The target is a PIN domain-containing protein from Selenomonas.

Target sequence: MRLYFDCCCYNRPFDDQSQQRIHDESEAILSLINRAAACGDTILDSSILRLEIERISEPVKKAKVQQLHRIASEVITYAPETRRRAEEIRQMTAIHEMDSLHLASAEFGNADVFLTTDMKLLKSCRNAGLHVRVMNPVSYLAEVIEHDGY

Starting binder sequence: SERERLYRRLLRFLREFRRAGRNEAAAGDGEDGERADRALFRWARRVFRAHRRLERRGFSREEIQAVYREAAQ

Computed backbone of the complex, before any changes:
């Protein structure tokens, strides 16, 4: 499987874990990363993802996110087609420019799934004509374990 | 026993998660689709936590896989 983790996924393990949902998502993301190493899944990186991570303002969190992000092994380069596709997505939906760039990058990188903890983004992506599945990491992990075994 | 109750809890949650998946697949757009998505997400979280509890209580990988196989029947 070719997995594209949104920037929010890389942040999640370092967010306040006192909320059960955030803890569940954090644990699921870390489990998916460990499973990817064991099962030979590809974790995709992109120019857009690197840009957003570089813009993290809190320096301790930025360093932790950068360290976690090093697990990504294949970089999707920004191309003119990425910009055009992102514009198409943005015009057809309520999805903001940065998220549209992430989704377009995932599509051109042949991601099998785009993983995000942003529930508004998940809602906006339903029936949006995207060429990639968009899922919360908890939902994706449950589906994969159910279908492929533990 | 506690181990038996934990086993049955994960089994029940997996069956509910599968049902929620079928409901989501059959749902249309709009409010019905959004409601089905939220239900699927809630059941996925329940499965995930129940699975992790079995791990913490010393269930082996094979024992947990047996629950998944039974749920698939």
């Amino acid at each position: 499987m070719r997995l594209y983790f949104d920037c929010c996924c890389y942040n999640r393990p370092f967010d306040d874990q006192s909320q059960q949902r955030i803890h569940d998502e954090s644990e699921a993301i870390l489990s998916l990363i460990n499973r990817a190493a064991a099962c030979g899944d590809t974790i995709l990186d992109s120019s857009i993802l690197r840009l957003e991570i570089e813009r993290i303002s809190e320096p301790v969190k930025k360093a932790k996110v950068q360290q976690l992000h090093r697990i990504a092994s294949e970089v999707i380069t920004y191309a003119p087609e990425t910009r055009r596709r992102a514009e198409e997505i943005r015009q057809m939906t309520a999805i903001h420019e940065m998220d549209s760039l992430h989704l377009a990058s995932a599509e051109f990188g042949n991601a099998d799934v785009f993983l995000t903890t942003d529930m508004k983004l998940l809602k906006s992506c339903r029936n949006a004509g995207l060429h990639v599945r968009v899922m919360n990491p908890v939902s994706y992990l449950a589906e994969v374990i159910e279908h492929d075994g533990y | 026993s506690e181990r038996e109750r934990l086993y049955r809890r994960l089994l029940r949650f997996l069956r509910e998660f599968r049902r929620a998946g079928r409901n989501e697949a059959a749902a249309g757009d709009g409010e019905d689709g959004e409601r089905a998505d939220r239900a699927l997400f809630r059941w996925a979280r329940r499965v995930f936590r129940a699975h992790r509890r079995l791990e913490r209580r010393g269930f082996s990988r094979e024992e947990i896989q047996a629950v998944y196989r039974e749920a698939a029947q």

All structures and binding outcomes here come from computational predictions, not measurements.

## Variant 1: R52→L

Binder R52, in helix 2, forms a salt bridge with target E27. With leucine there, computed binding goes down sharply, and the starting design remains the current lead. The complex cannot be modelled reliably, perhaps because a nonpolar side chain leaves the glutamate without a partner.

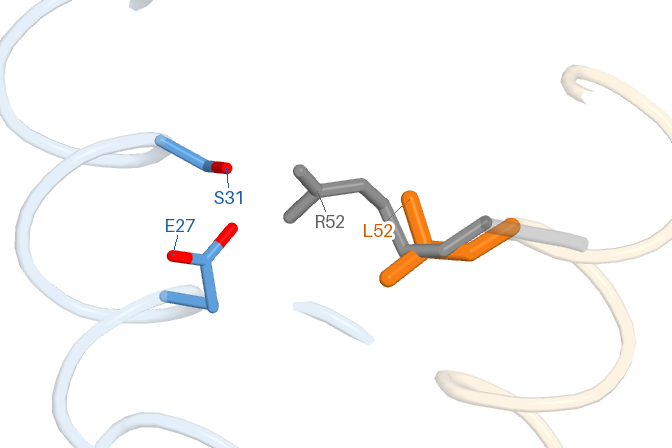
R52→L near target E27 and S31, with the old side chain in gray, the new one in orange and target residues in blue. Throughout, dashed lines are the polar contacts of just the one model drawn; the text counts only contacts that most of the models share.

## Variant 2: H51→T

Binder H51, in helix 2, rests against target Y150. Threonine is predicted to be beneficial, and this variant becomes the current lead. T51 still touches Y150, while binder F48 trades target D24 for A142 and I145. The smaller side chain may let the helix settle closer to that nonpolar patch.

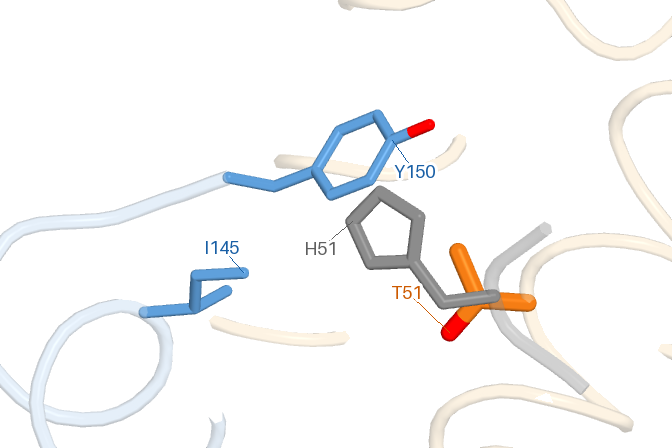
H51→T beside target I145 and Y150.

## Variant 3: A27→D

Binder A27, in a loop, hydrogen-bonds through its backbone to target R126. Predicted affinity decreases with aspartate, so the edit is dropped. Despite its complementary charge, D27 makes no lasting contact with the target, possibly because it disturbs the loop shape that presented the backbone.

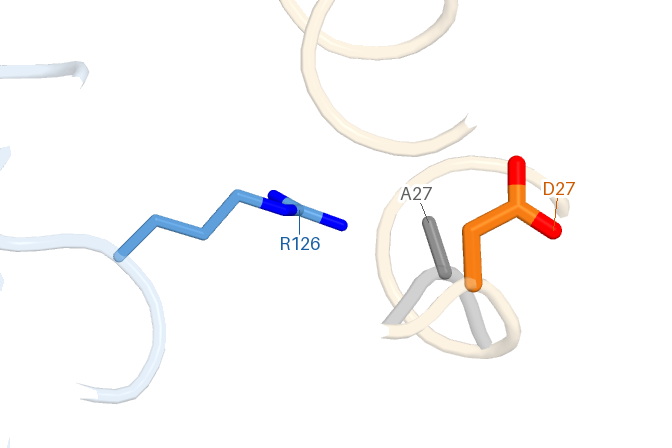
A27→D near target R126.

## Variant 4: R18→E

Binder R18, in helix 1, lies against target E146 and forms a salt bridge with it. The charge reversal is predicted to be strongly deleterious and is discarded. No dependable binding geometry emerges, and repulsion between the glutamates is a likely cause.

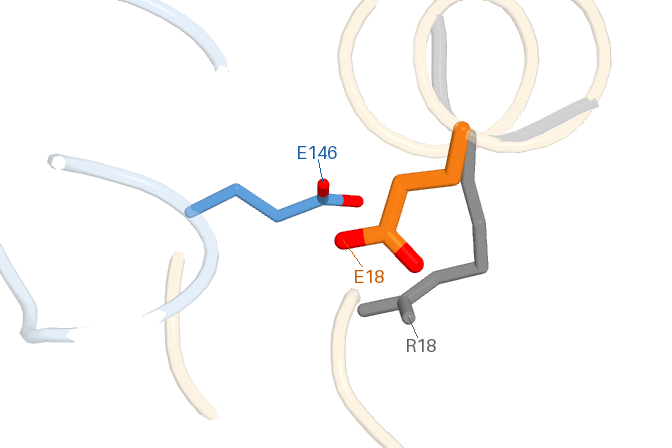
R18→E near target E146, with the variant superposed on the earlier design.

## Variant 5: F41→W

Binder F41, in helix 2, contacts target R21, N136 and V138. Tryptophan is predicted to destabilize the complex and is not kept. W41 hydrogen-bonds to N136 and reaches M119 but leaves V138, while binder F48 loses target A142 and I145. The larger ring may displace the helix, costing more than the hydrogen bond returns.

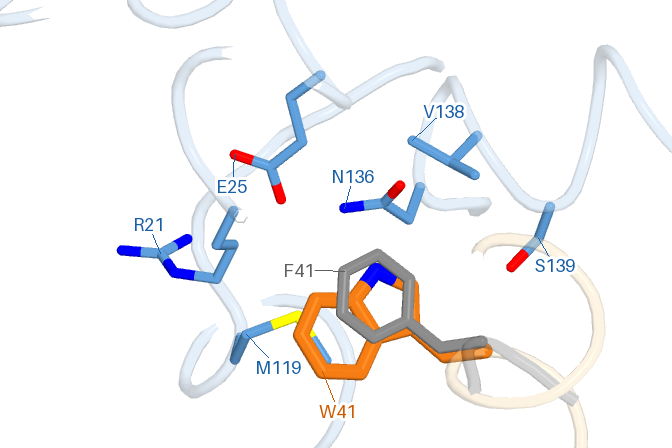
F41→W among target R21, M119, N136 and V138.

## Variant 6: A44→S

Binder A44, in helix 2, touches target V138. Serine is predicted to be neutral, leaving the current lead unchanged. S44 keeps that contact and hydrogen-bonds to target S139, but binder F48 slips off target A142 and I145, so gains and losses may cancel.

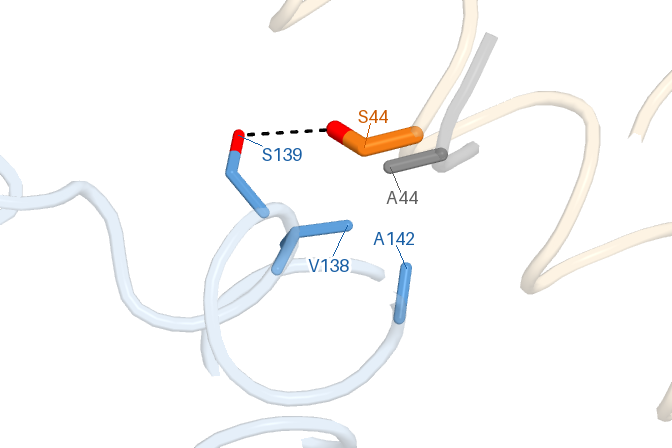
A44→S near target V138, S139 and A142.

## Variant 7: R52→M

In the current lead, binder R52 only grazes target D24 and E27. Predicted affinity decreases steeply with methionine, and arginine stays. As with leucine, the binder's placement becomes uncertain, suggesting that this acidic surface needs a polar neighbor even when contact is light.

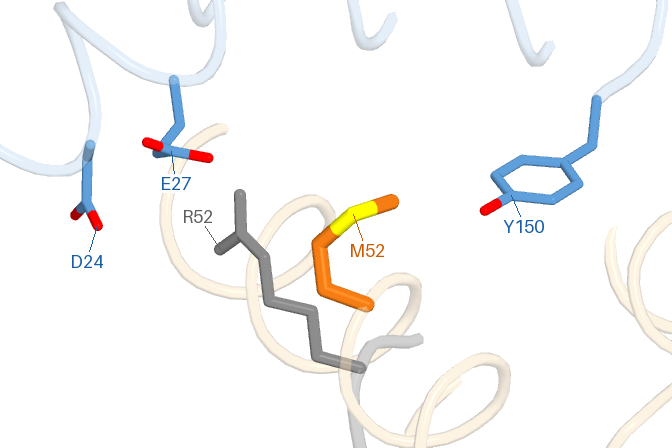
R52→M near target D24, E27 and Y150.

## Variant 8: R45→K

Binder R45, in helix 2, lies along target R21 and forms a salt bridge with target D24. Lysine is predicted to be highly deleterious and is rejected. The charge is preserved, yet no reliable complex is found. Arginine's longer reach and broad, flat hydrogen-bonding group may be what this site requires.

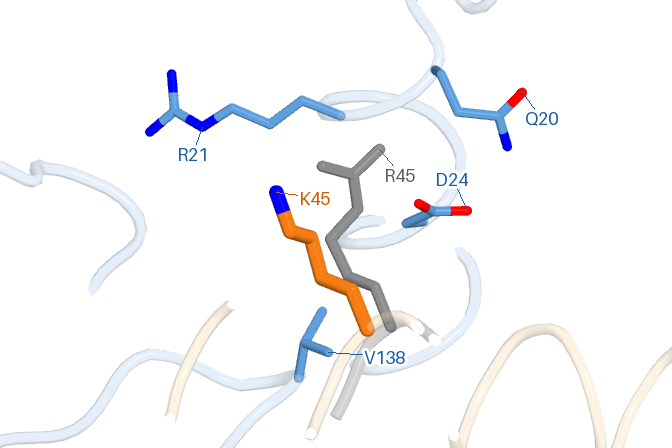
R45→K among target Q20, R21, D24 and V138.

## Variant 9: R8→A

Binder R8, in helix 1, has no persistent contact with the target. With alanine, computed binding goes up substantially, and the variant becomes the current lead.

A8 makes no contact either, but the binder shifts on the target. Binder F17 moves from target E143 and E146 onto V138 and L141, and binder R18 now meets target I145. Binder E24 loses a backbone hydrogen bond to target R126. Better burial of nonpolar surface may account for the gain, though the contacts do not explain how this edit causes the shift.

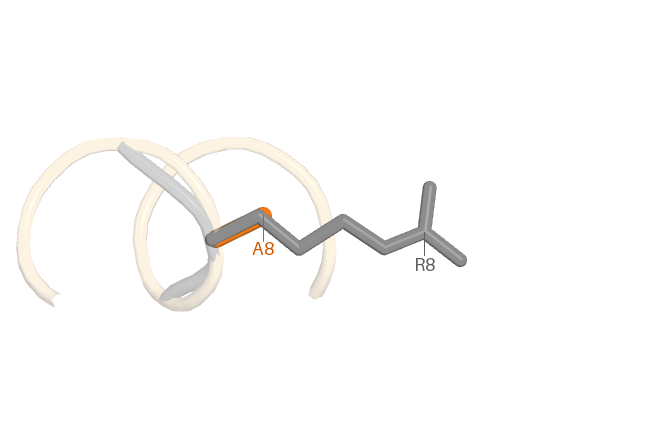
R8→A in superposed models, with no target residue close enough to draw.

## Variant 10: R18→I

Binder R18 now leans on target I145, without its earlier salt bridge. Predicted affinity increases with isoleucine, which joins H51→T and R8→A in the current lead. I18 touches target I145 and E146, and binder R22 gains contact with E146, although binder E55, R61 and I64 lose target Y150. A branched hydrocarbon probably suits I145 while avoiding the repulsion suspected for glutamate.

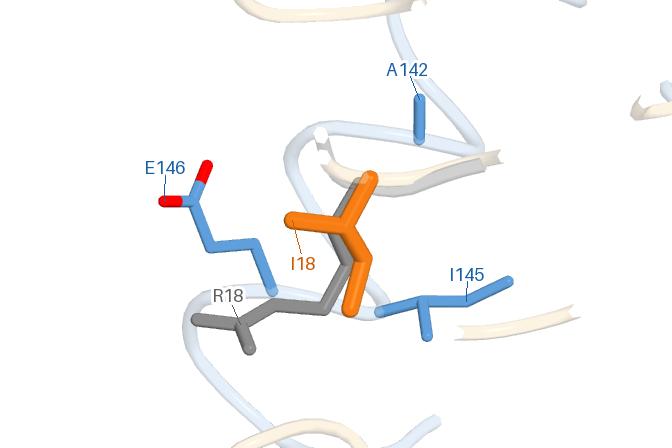
R18→I beside target A142, I145 and E146.

## Variant 11: L40→M

Binder L40, in helix 2, sits against target V138 and S139. Computed binding is essentially unchanged with methionine, so leucine stays. M40 touches the same residues, suggesting that either nonpolar side chain covers this spot adequately.

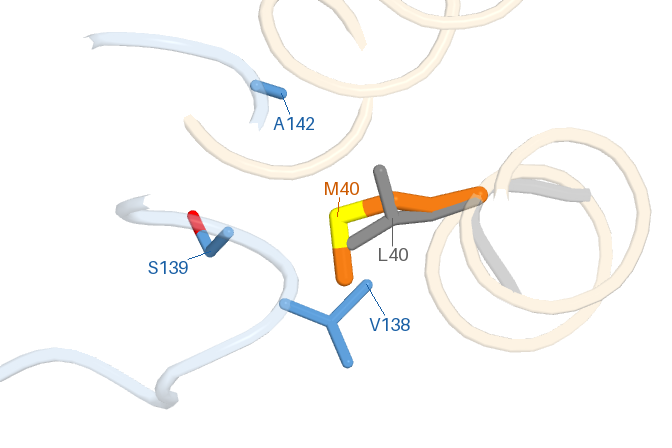
L40→M near target V138, S139 and A142.

## Variant 12: E24→D

Binder E24, in helix 1, hydrogen-bonds to target S139. The shorter acid is predicted to be neutral and is not adopted. Binder D24 makes the same bond, so the site appears tolerant of either length.

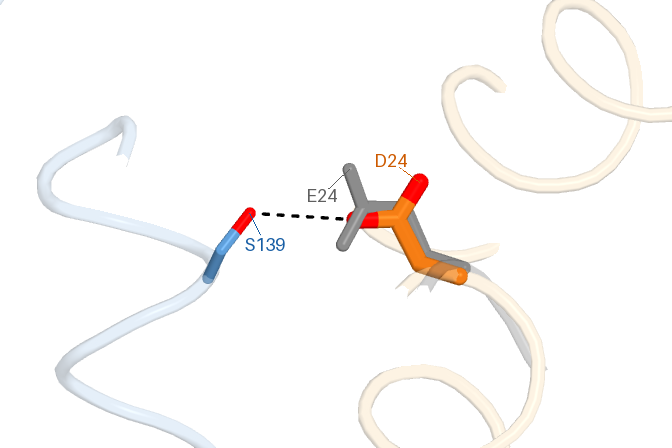
Binder edit E24→D next to target S139.

## Variant 13: D29→W

Binder D29, in the loop, forms a salt bridge with target R126. Predicted affinity holds about level with tryptophan, and the current lead stands. W29 lies across target L122, K123 and R126, and this wider contact may make up for the lost charge pair.

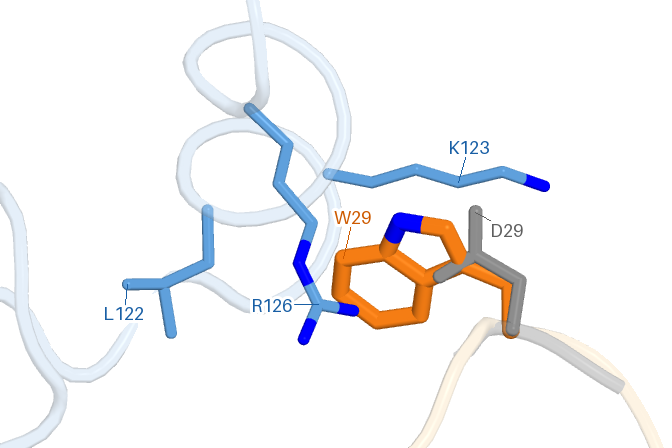
D29→W near target L122, K123 and R126.

## Variant 14: F41→L

Binder F41 now contacts target R21, D24, E25 and V138. Leucine makes little difference to computed binding and is not carried forward. L41 retains only R21 and D24. Given the tryptophan result, the site seems to accept a smaller nonpolar group more readily than a larger one.

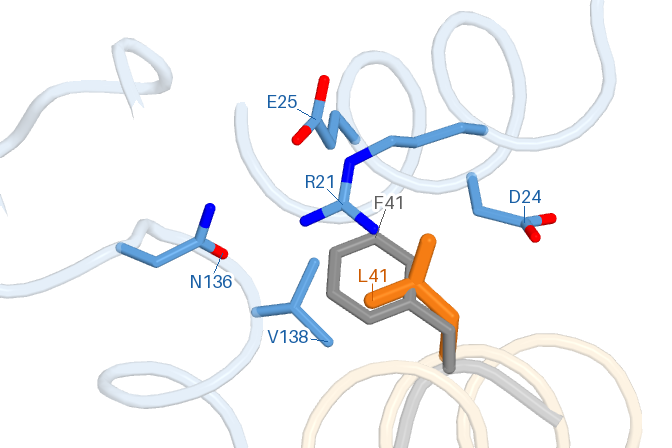
F41→L among target R21, D24, E25 and V138.

## Variant 15: R52→H

In the current lead, binder R52 forms a salt bridge with target E27. Histidine is predicted to be neutral, so arginine remains. H52 hydrogen-bonds to E27, which leucine and methionine side chains cannot do. A hydrogen-bond donor may therefore suffice, although those edits were made in earlier leads.

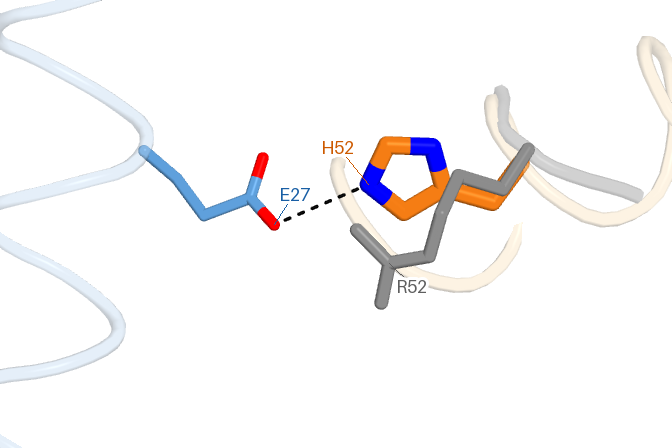
R52→H beside target E27.

## Variant 16: D37→E

Binder D37, in helix 2, forms a salt bridge with target R21. Glutamate leaves predicted affinity about the same and is not retained. E37 keeps the bridge and also touches target M119, suggesting that charge matters more here than length.

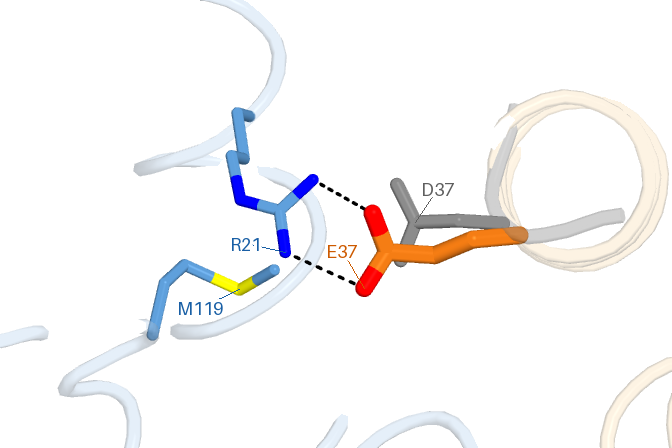
D37→E near target R21 and M119.

## Variant 17: F17→Y

Binder F17, in helix 1, nestles among target V138, L141, A142 and I145. Tyrosine is predicted to destabilize the complex greatly and is discarded.

The binder shifts, and Y17 leaves V138, L141 and I145, lying against A142 and E146 and hydrogen-bonding to the backbone of target E143. Binder L14 and I18 also lose target I145. The hydroxyl is probably costly to bury in the nonpolar patch, favoring an arrangement that gives it a partner at the expense of packing.

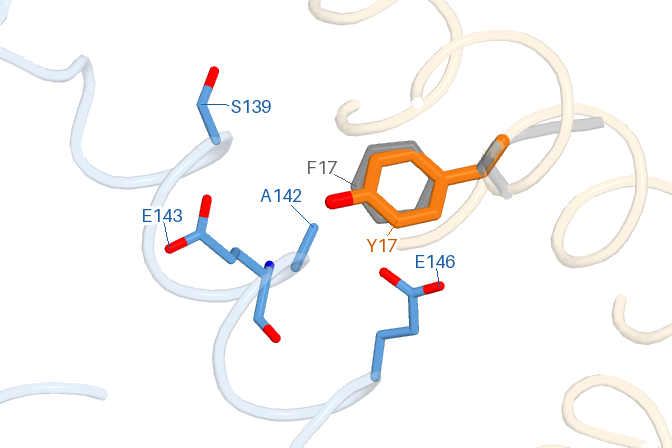
F17→Y near target S139, A142, E143 and E146, with the two models superposed.

## The final design

The best design carries H51→T + R8→A + R18→I. Its computed binding is far above that of the start, and its interface is predicted with confidence.

Final binder sequence: SERERLYARLLRFLREFIRAGRNEAAAGDGEDGERADRALFRWARRVFRATRRLERRGFSREEIQAVYREAAQ

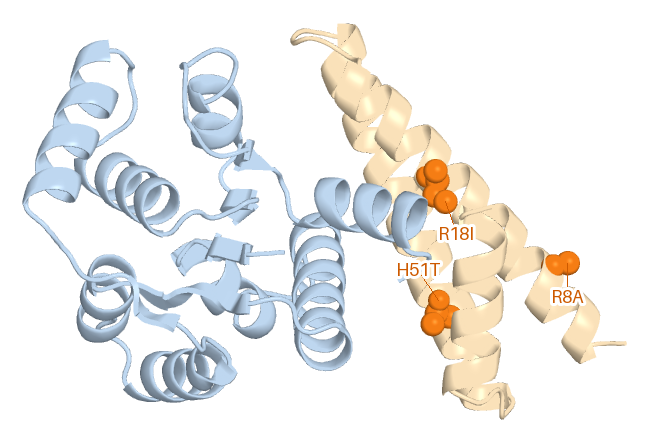
The final complex, with the target in pale blue, the binder in pale orange and the side chains that differ from the start as orange spheres.

## What this target wants

The predictions favor nonpolar cover over target V138, L141, A142 and I145. Binder F17 is central, supported by L14, I18, L40, F48 and Y68. Binder position 41 accepts phenylalanine or leucine, and position 40 leucine or methionine. Alanine is favored over arginine at binder position 8, and threonine over histidine at 51, probably through indirect effects on how the binder sits.

On the target's acidic side, the models favor arginine at binder position 45, facing target D24, and a donor such as arginine or histidine at 52, facing target E27. Binder R22 pairs with target E146. Either acid serves at binder position 37, opposite target R21, and at 24, opposite target S139. Binder position 29 can meet target R126 with aspartate or tryptophan.

The predictions disfavor a hydroxyl on the ring at binder position 17, glutamate at 18, aspartate at 27, tryptophan at 41, lysine at 45 and nonpolar side chains at 52. An added hydrogen bond brings no predicted gain in the variants where it comes with lost nonpolar contact.